The target was an ATP-grasp domain-containing protein from Chryseobacterium.

Target sequence: MDKVTNIKGFDTLDLESMVFTSEVVEWELEVRCFVLNNQLITHSSYWRNDAFDTSPLSGSEQKELFDFFENFIQQYGETLPKAIVLDFGIIKGKGWALIEANPAWCSDLYTCDAEKALEVIVKSCFKN

Starting minibinder sequence: SNMLAVPAREQDKVLVYDFDTGETRTFYETNIISAVVDNDRDILIIAKYDDAGRIEFVRIDLN

A model of the two together, with the target as the first chain:
Amino acid sequence: MDKVTNIKGFDTLDLESMVFTSEVVEWELEVRCFVLNNQLITHSSYWRNDAFDTSPLSGSEQKELFDFFENFIQQYGETLPKAIVLDFGIIKGKGWALIEANPAWCSDLYTCDAEKALEVIVKSCFKN
Amino acid sequence: SNMLAVPAREQDKVLVYDFDTGETRTFYETNIISAVVDNDRDILIIAKYDDAGRIEFVRIDLN
Repeated sequence: MDKVTNIKGFDTLDLESMVFTSEVVEWELEVRCFVLNNQLITHSSYWRNDAFDTSPLSGSEQKELFDFFENFIQQYGETLPKAIVLDFGIIKGKGWALIEANPAWCSDLYTCDAEKALEVIVKSCFKN
Repeated sequence: SNMLAVPAREQDKVLVYDFDTGETRTFYETNIISAVVDNDRDILIIAKYDDAGRIEFVRIDLN
């Protein structure tokens, strides 16, 4: 099983299908990504192994995140709002998957670069 | 005025963005709960916990 593995239905991801997996999953890592024009602007972990945790990603985790993000954008980028927050994570025993998509203007920053996140938040206040 | 407050709680600061000028101001505060701008009065209001764990409101004149 690849580290960057689709969860049931990920290959057909759209806003309507983001929650079609009704099964309970365990997240080993959760990362908030501020995204502008399909580019990952700044990110922060916020969850590790059953606890709130904003510790930096390891070098390998960051590489995996960016590889997963680029593949995600290739498949779904045309359908995304200009400014958005995407939470990605690692499902225990399965690999990377999309957790949730949120409006940037109502999203917590955690340890994201505040000025870069602000740019995304400001852009989310305007119509495309 | 037309300003937006963005709390960065884990970084002990609030950013205030002015939509009219495009400028950002930074205000440092600990134990932040939330932040909002009263645009009628040009006041930044930060809700936070004080040292005793009680809720406190800090008001900052933006003029």

Every structure and binding effect described here is a computational prediction, not a measurement.

The first variant changed the binder's D12 to lysine (D12K), and its predicted affinity for the target was higher than that of the starting design. Position 12 lay on the binder's second strand, and neither the aspartate nor the lysine kept up any contact with the target. The change reversed a charge, but the contacts did not explain the gain. D12K was carried forward, and this variant became the running best.

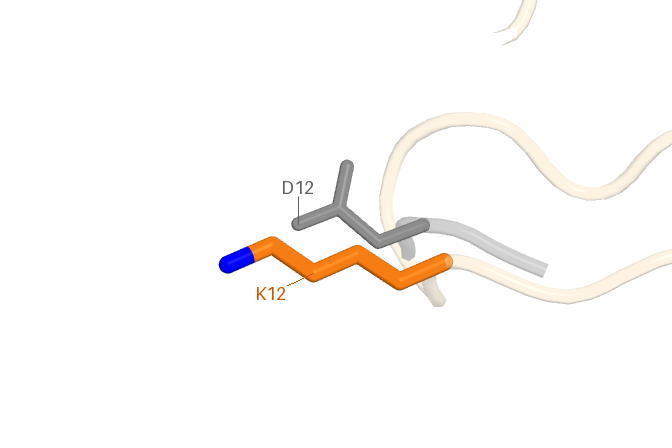
D12K, with no target residue near enough to draw; close-ups show the old side chain in gray, the new one in orange and target residues in blue. Dashes in these pictures mark polar contacts in a single prediction; the description keeps to bonds found in a majority of the models.

As a variant of the running best, A8V was predicted to be a much weaker binder. A8, on the binder's first strand, had only grazed the target's L109 and A114. With valine there, the binder could not be placed on the target reliably, so there were no new contacts to compare. The alanine probably sat in a space too tight for a larger side chain, in which case its light contact did not mean there was room to fill.

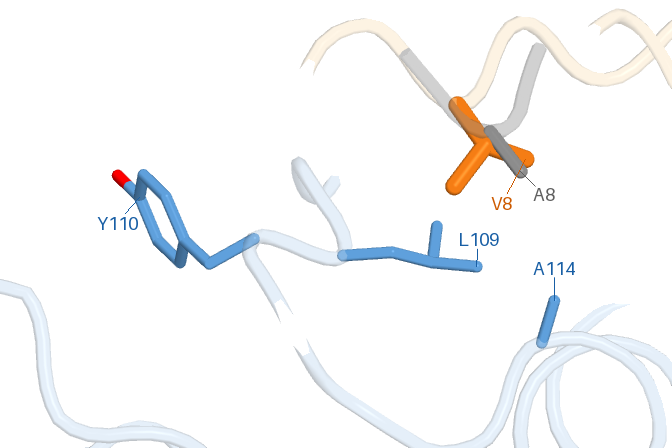
A8V, shown with the target's L109, Y110 and A114.

Q11A was evaluated for its effect on binding, and the prediction was unfavorable. From a binder loop, Q11 had hydrogen-bonded to the target's backbone at Y110 and C112, whereas alanine made no lasting contact. Glutamine carries an amide that can both donate and accept hydrogen bonds, which suits the exposed backbone of a target loop. A methyl group can do neither, and that likely accounted for the loss.

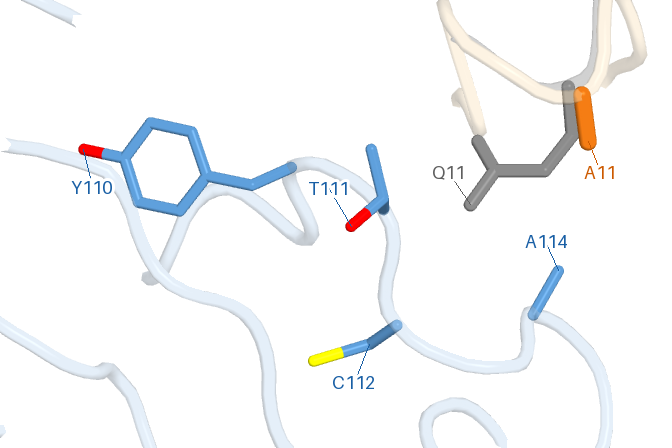
Q11A, shown with the target's Y110, T111, C112 and A114.

The E56I variant's computed affinity was higher than that of the running best. This position, on the binder's sixth strand, had no persistent contact with the target as either glutamate or isoleucine. Isoleucine is branched at its beta carbon and generally suits strands, so it may have helped the binder's own fold, but the interface offered no explanation. The change was kept, and the running best now carried D12K and E56I.

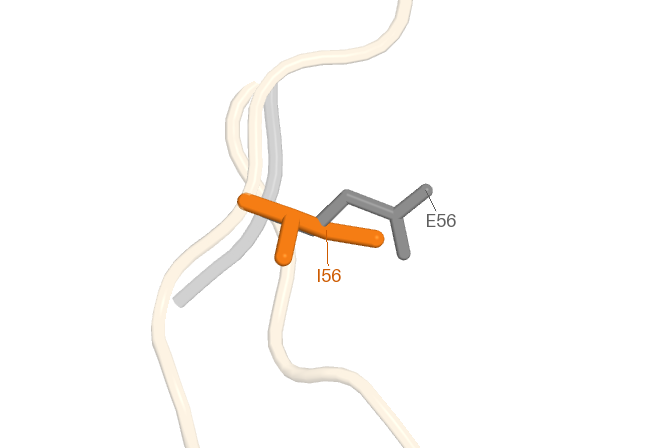
E56I, with no target residue close enough to be drawn.

K13M was modelled as a far weaker binder than the running best. K13, on the binder's second strand, had formed a salt bridge with E115 in a target helix. Methionine only brushed the neighboring A114, and the binder's L15 also lost its contact with E115. Methionine is long and flexible like lysine but uncharged, so the result suggested that the positive tip was what mattered, and that it might also have held this stretch of strand against the helix.

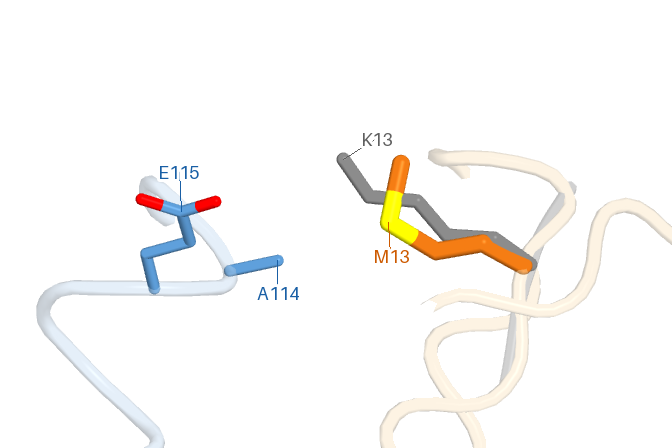
K13M, shown with the target's A114 and E115.

For E10Q, the predicted effect on binding was unfavorable. In the running best, this binder loop residue rested against the target's Y110 and T111, and glutamine rested against the same residues. The change kept the shape of the side chain while replacing its charged carboxylate with a neutral amide. The contacts did not reveal why it fared worse, but removing the charge was evidently no help in itself.

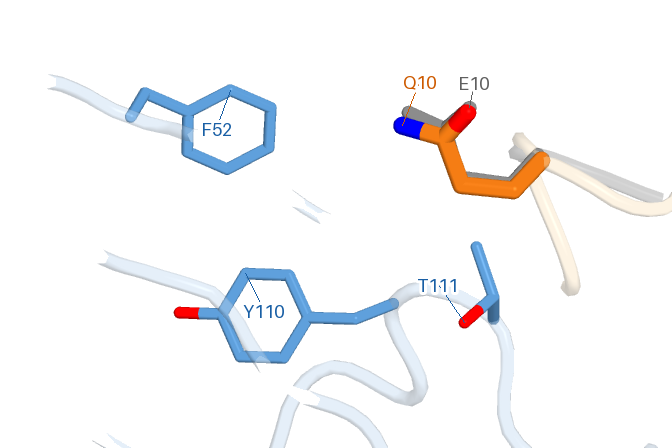
E10Q, shown with the target's F52, Y110 and T111.

Compared with the running best, the L15F variant had a lower predicted affinity. L15, on the binder's second strand, lay against A114, E115 and L118 of the target helix. Phenylalanine reached those same residues, but the binder's T24, on the third strand, lost its contact with L118. The larger, rigid ring may have fitted less closely than leucine and eased the adjacent strand away from the target.

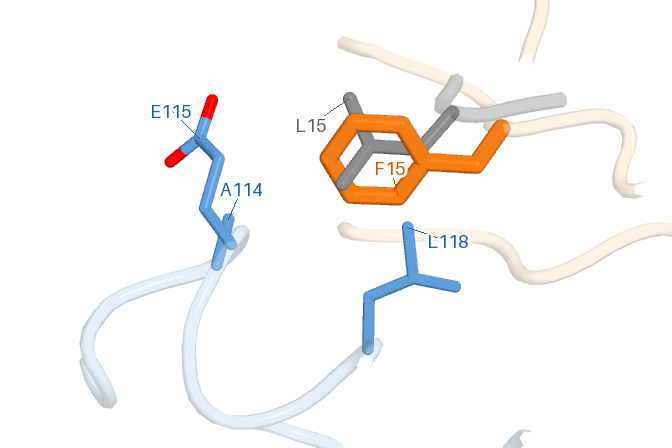
L15F, shown with the target's A114, E115 and L118.

L15Y, at the same position, was predicted to bind much more weakly than the running best. Where leucine had sat against the target's A114, E115 and L118, tyrosine left the model without a dependable arrangement of the two chains. Tyrosine adds a hydroxyl to the ring that had already fared poorly here. A plausible reading was that the extra length worsened the crowding and pushed a polar group into a largely nonpolar contact.

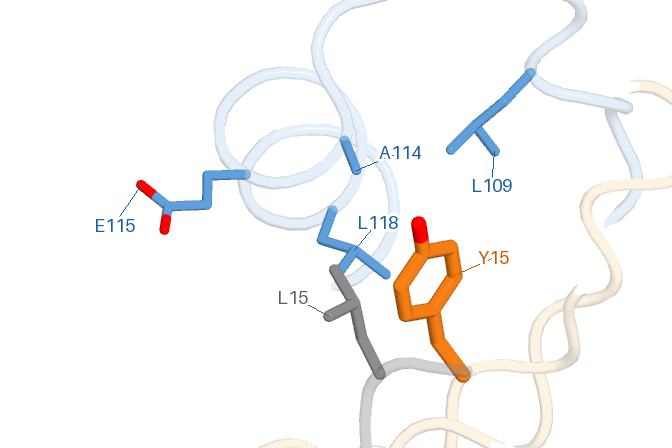
L15Y, shown with the target's L109, A114, E115 and L118.

K13E was assessed next, and its computed effect on binding was strongly unfavorable. The salt bridge from the binder's K13 to the target's E115 disappeared, leaving the glutamate in only faint contact with A114. Facing E115 with another acid could have added repulsion. Since neutral methionine had also done very badly, however, the simplest inference covering both variants was that this position depended on its positive charge.

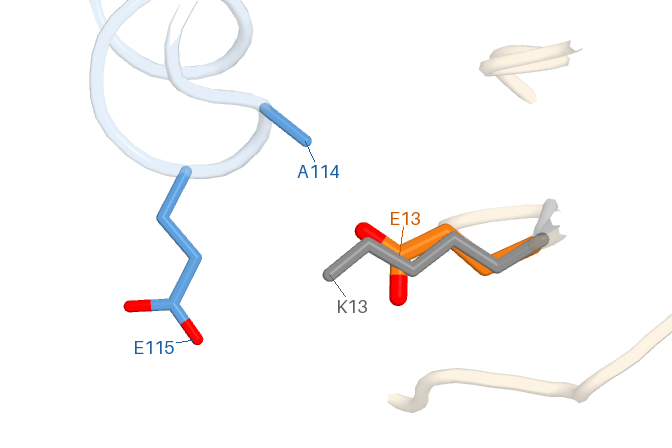
K13E, shown with the target's A114 and E115.

The predicted affinity of the Q11V variant fell far below that of the running best. In that design, the binder's Q11 hydrogen-bonded to the backbone of the target's Y110 and C112 and also leaned on A114. Valine gave all of this up and settled against T111 instead. As with alanine, the missing amide was the likely cause, and a new packing contact did not make up for it. Valine's branching may also have sat awkwardly in the binder loop, which could explain why it did worse than alanine.

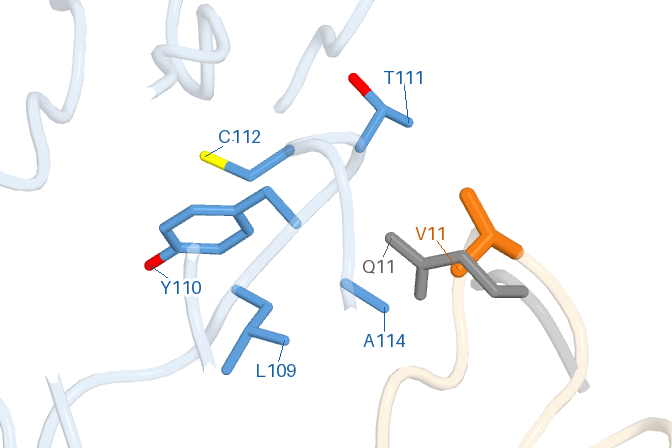
Q11V, shown with the target's L109, Y110, T111, C112 and A114.

As a variant of the running best, Y17F was expected to be a weaker binder. Y17, further along the binder's second strand, covered the target's helical residues L118 and V122, while phenylalanine kept only the contact with V122. The two side chains differ by just a hydroxyl, and no hydrogen bond to the target had been seen for it. It may instead have added reach or helped to orient the ring, so a more hydrophobic side chain was not automatically a better match for this nonpolar surface.

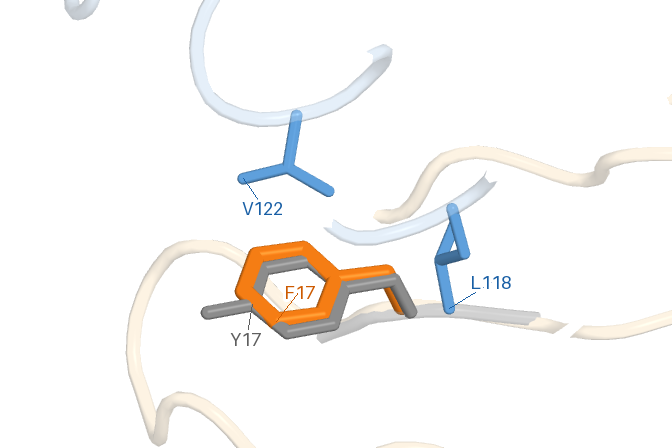
Y17F, shown with the target's L118 and V122.

The prediction for L4M was an unfavorable effect on binding. L4, on the binder's first strand, had just skimmed the target's I121 and C125, and methionine lay more fully against both. The contacts therefore did not account for the result. Methionine's flexibility may have carried a cost, or leucine may have suited the binder's own strand better; either way, more contact did not bring a better prediction.

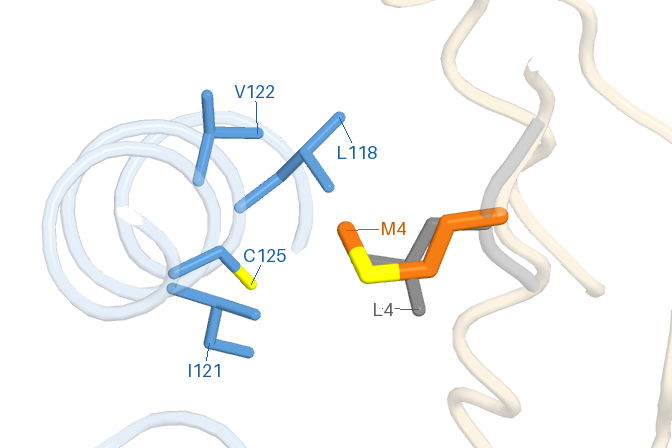
L4M, shown with the target's L118, I121, V122 and C125.

The A8D variant's modelled affinity was much lower than that of the running best. Alanine had been in light contact with the target's L109 and A114, and with aspartate no trustworthy complex emerged. Aspartate is larger than alanine and would bring a charge up against nonpolar side chains, where it would be costly to strip of water. Because uncharged valine had done very poorly too, size was probably a problem regardless of charge.

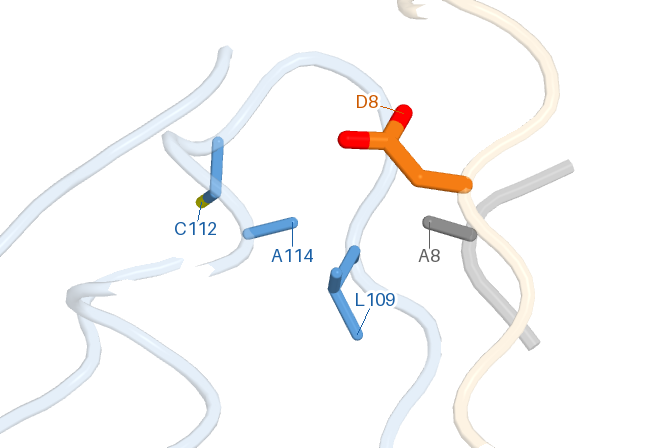
A8D, shown with the target's L109, C112 and A114.

A8R was predicted to be a far weaker binder than the running best. Replacing the small side chain beside the target's L109 and A114 with a long, positive one left the binder's position on the target uncertain. Hydrophobic, acidic and basic replacements had now all given this result. What they shared was greater bulk than alanine, which supported the inference that the binder's first strand ran very close to the target at this point.

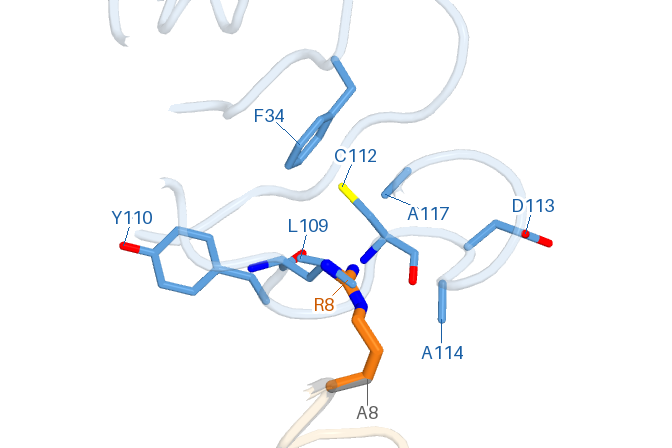
A8R, laid onto the earlier design's pose and shown with the target's F34, L109, Y110, C112, D113, A114 and A117.

When L4W was evaluated, the predicted effect on binding was strongly unfavorable. The binder's L4 had made only marginal contact with the target's I121 and C125, and the tryptophan variant yielded no convincing binding mode. Its broad, rigid indole may have been too large for the space beside the target helix. Taken with L4M, this suggested that the position gained nothing from a side chain reaching further than leucine.

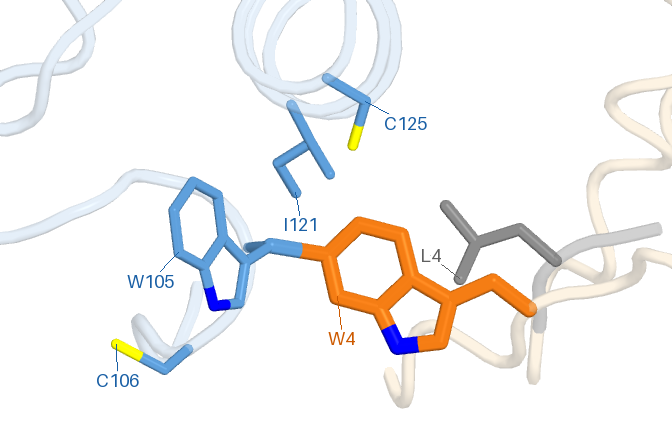
L4W, shown with the target's W105, C106, I121 and C125.

Relative to the running best, the L15N variant's predicted affinity was far lower. Leucine had nestled against the target's A114, E115 and L118. Asparagine still touched L118 and formed a hydrogen bond with E115, but it no longer lay against A114. That bond apparently could not repay the loss of nonpolar contact. Asparagine is close to leucine in shape, so this variant and the two aromatic ones together implied that position 15 needed both hydrophobic character and moderate size.

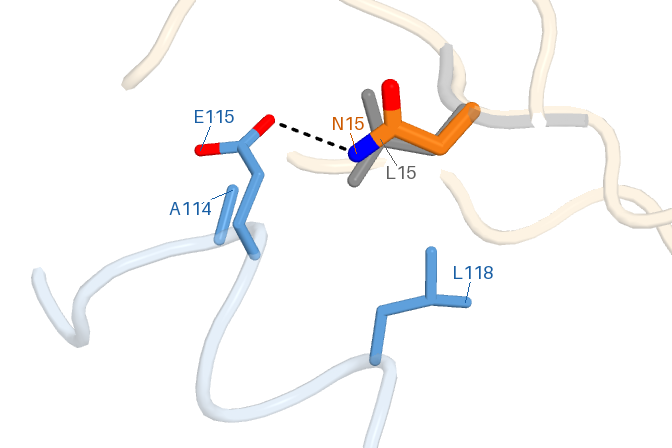
L15N, shown with the target's A114, E115 and L118.

As a variant of the running best, E10F was predicted to be a stronger binder. The binder's E10 had rested against the target's Y110 and T111, and phenylalanine retained those contacts while also reaching F52. An aromatic ring is a natural partner for the rings of F52 and Y110, and it can bury more nonpolar surface than glutamate. Since E10Q had removed the charge and fared worse, the gain more likely came from the ring than from neutrality. E10F was carried forward.

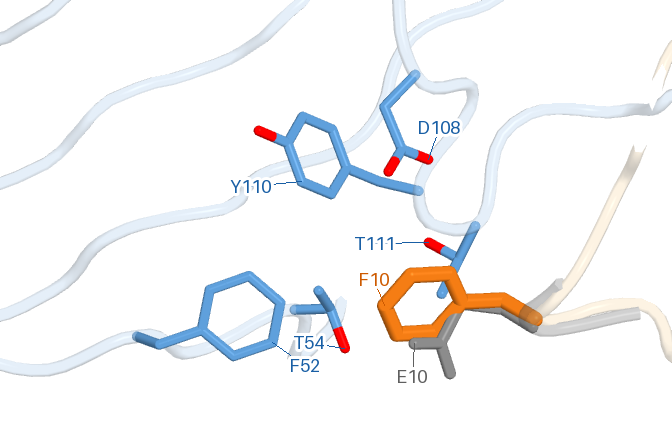
E10F, shown with the target's F52, T54, D108, Y110 and T111.

The best design overall combined E10F, D12K and E56I. It was predicted to bind far better than the starting design, and its interface was modelled with confidence.

Final minibinder sequence: SNMLAVPARFQKKVLVYDFDTGETRTFYETNIISAVVDNDRDILIIAKYDDAGRIIFVRIDLN

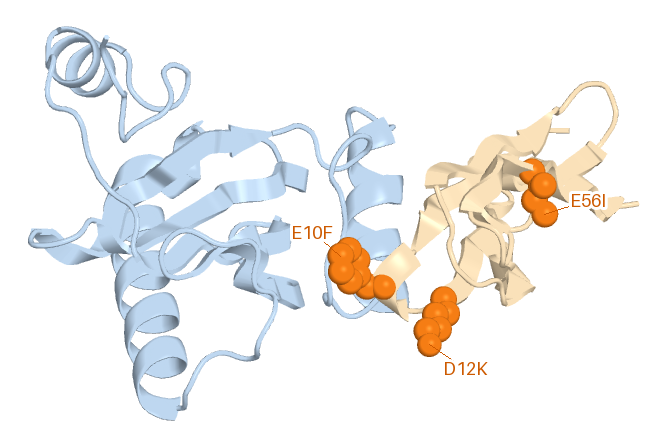
The whole final complex, with the target in pale blue, the binder in pale orange and the side chains that differ from the start as orange spheres.

Along the target's helical surface, the predictions favored nonpolar side chains of well-matched size. The binder's L15 sat against A114, E115 and L118, flanked by V6 on L118 and I121, Y17 on V122, F19 on C125 and F126, and T24 on L118. Leucine was preferred at positions 4 and 15, tyrosine over phenylalanine at 17, and alanine at 8, beside the target's L109 and A114.

The favored polar contacts were a lysine at binder position 13 for the target's E115 and a glutamine at 11 for the backbone of Y110 and C112. The binder's R9 formed a further salt bridge with D108, although, like V6, F19 and T24, it was never varied. Position 10 favored an aromatic ring against the target's F52, Y110 and T111, while K12 and I56 helped without steady contact with the target. The predictions argued against enlarging A8 or L4, putting an aromatic or polar residue at 15, and giving up the charge of K13 or the amide of Q11.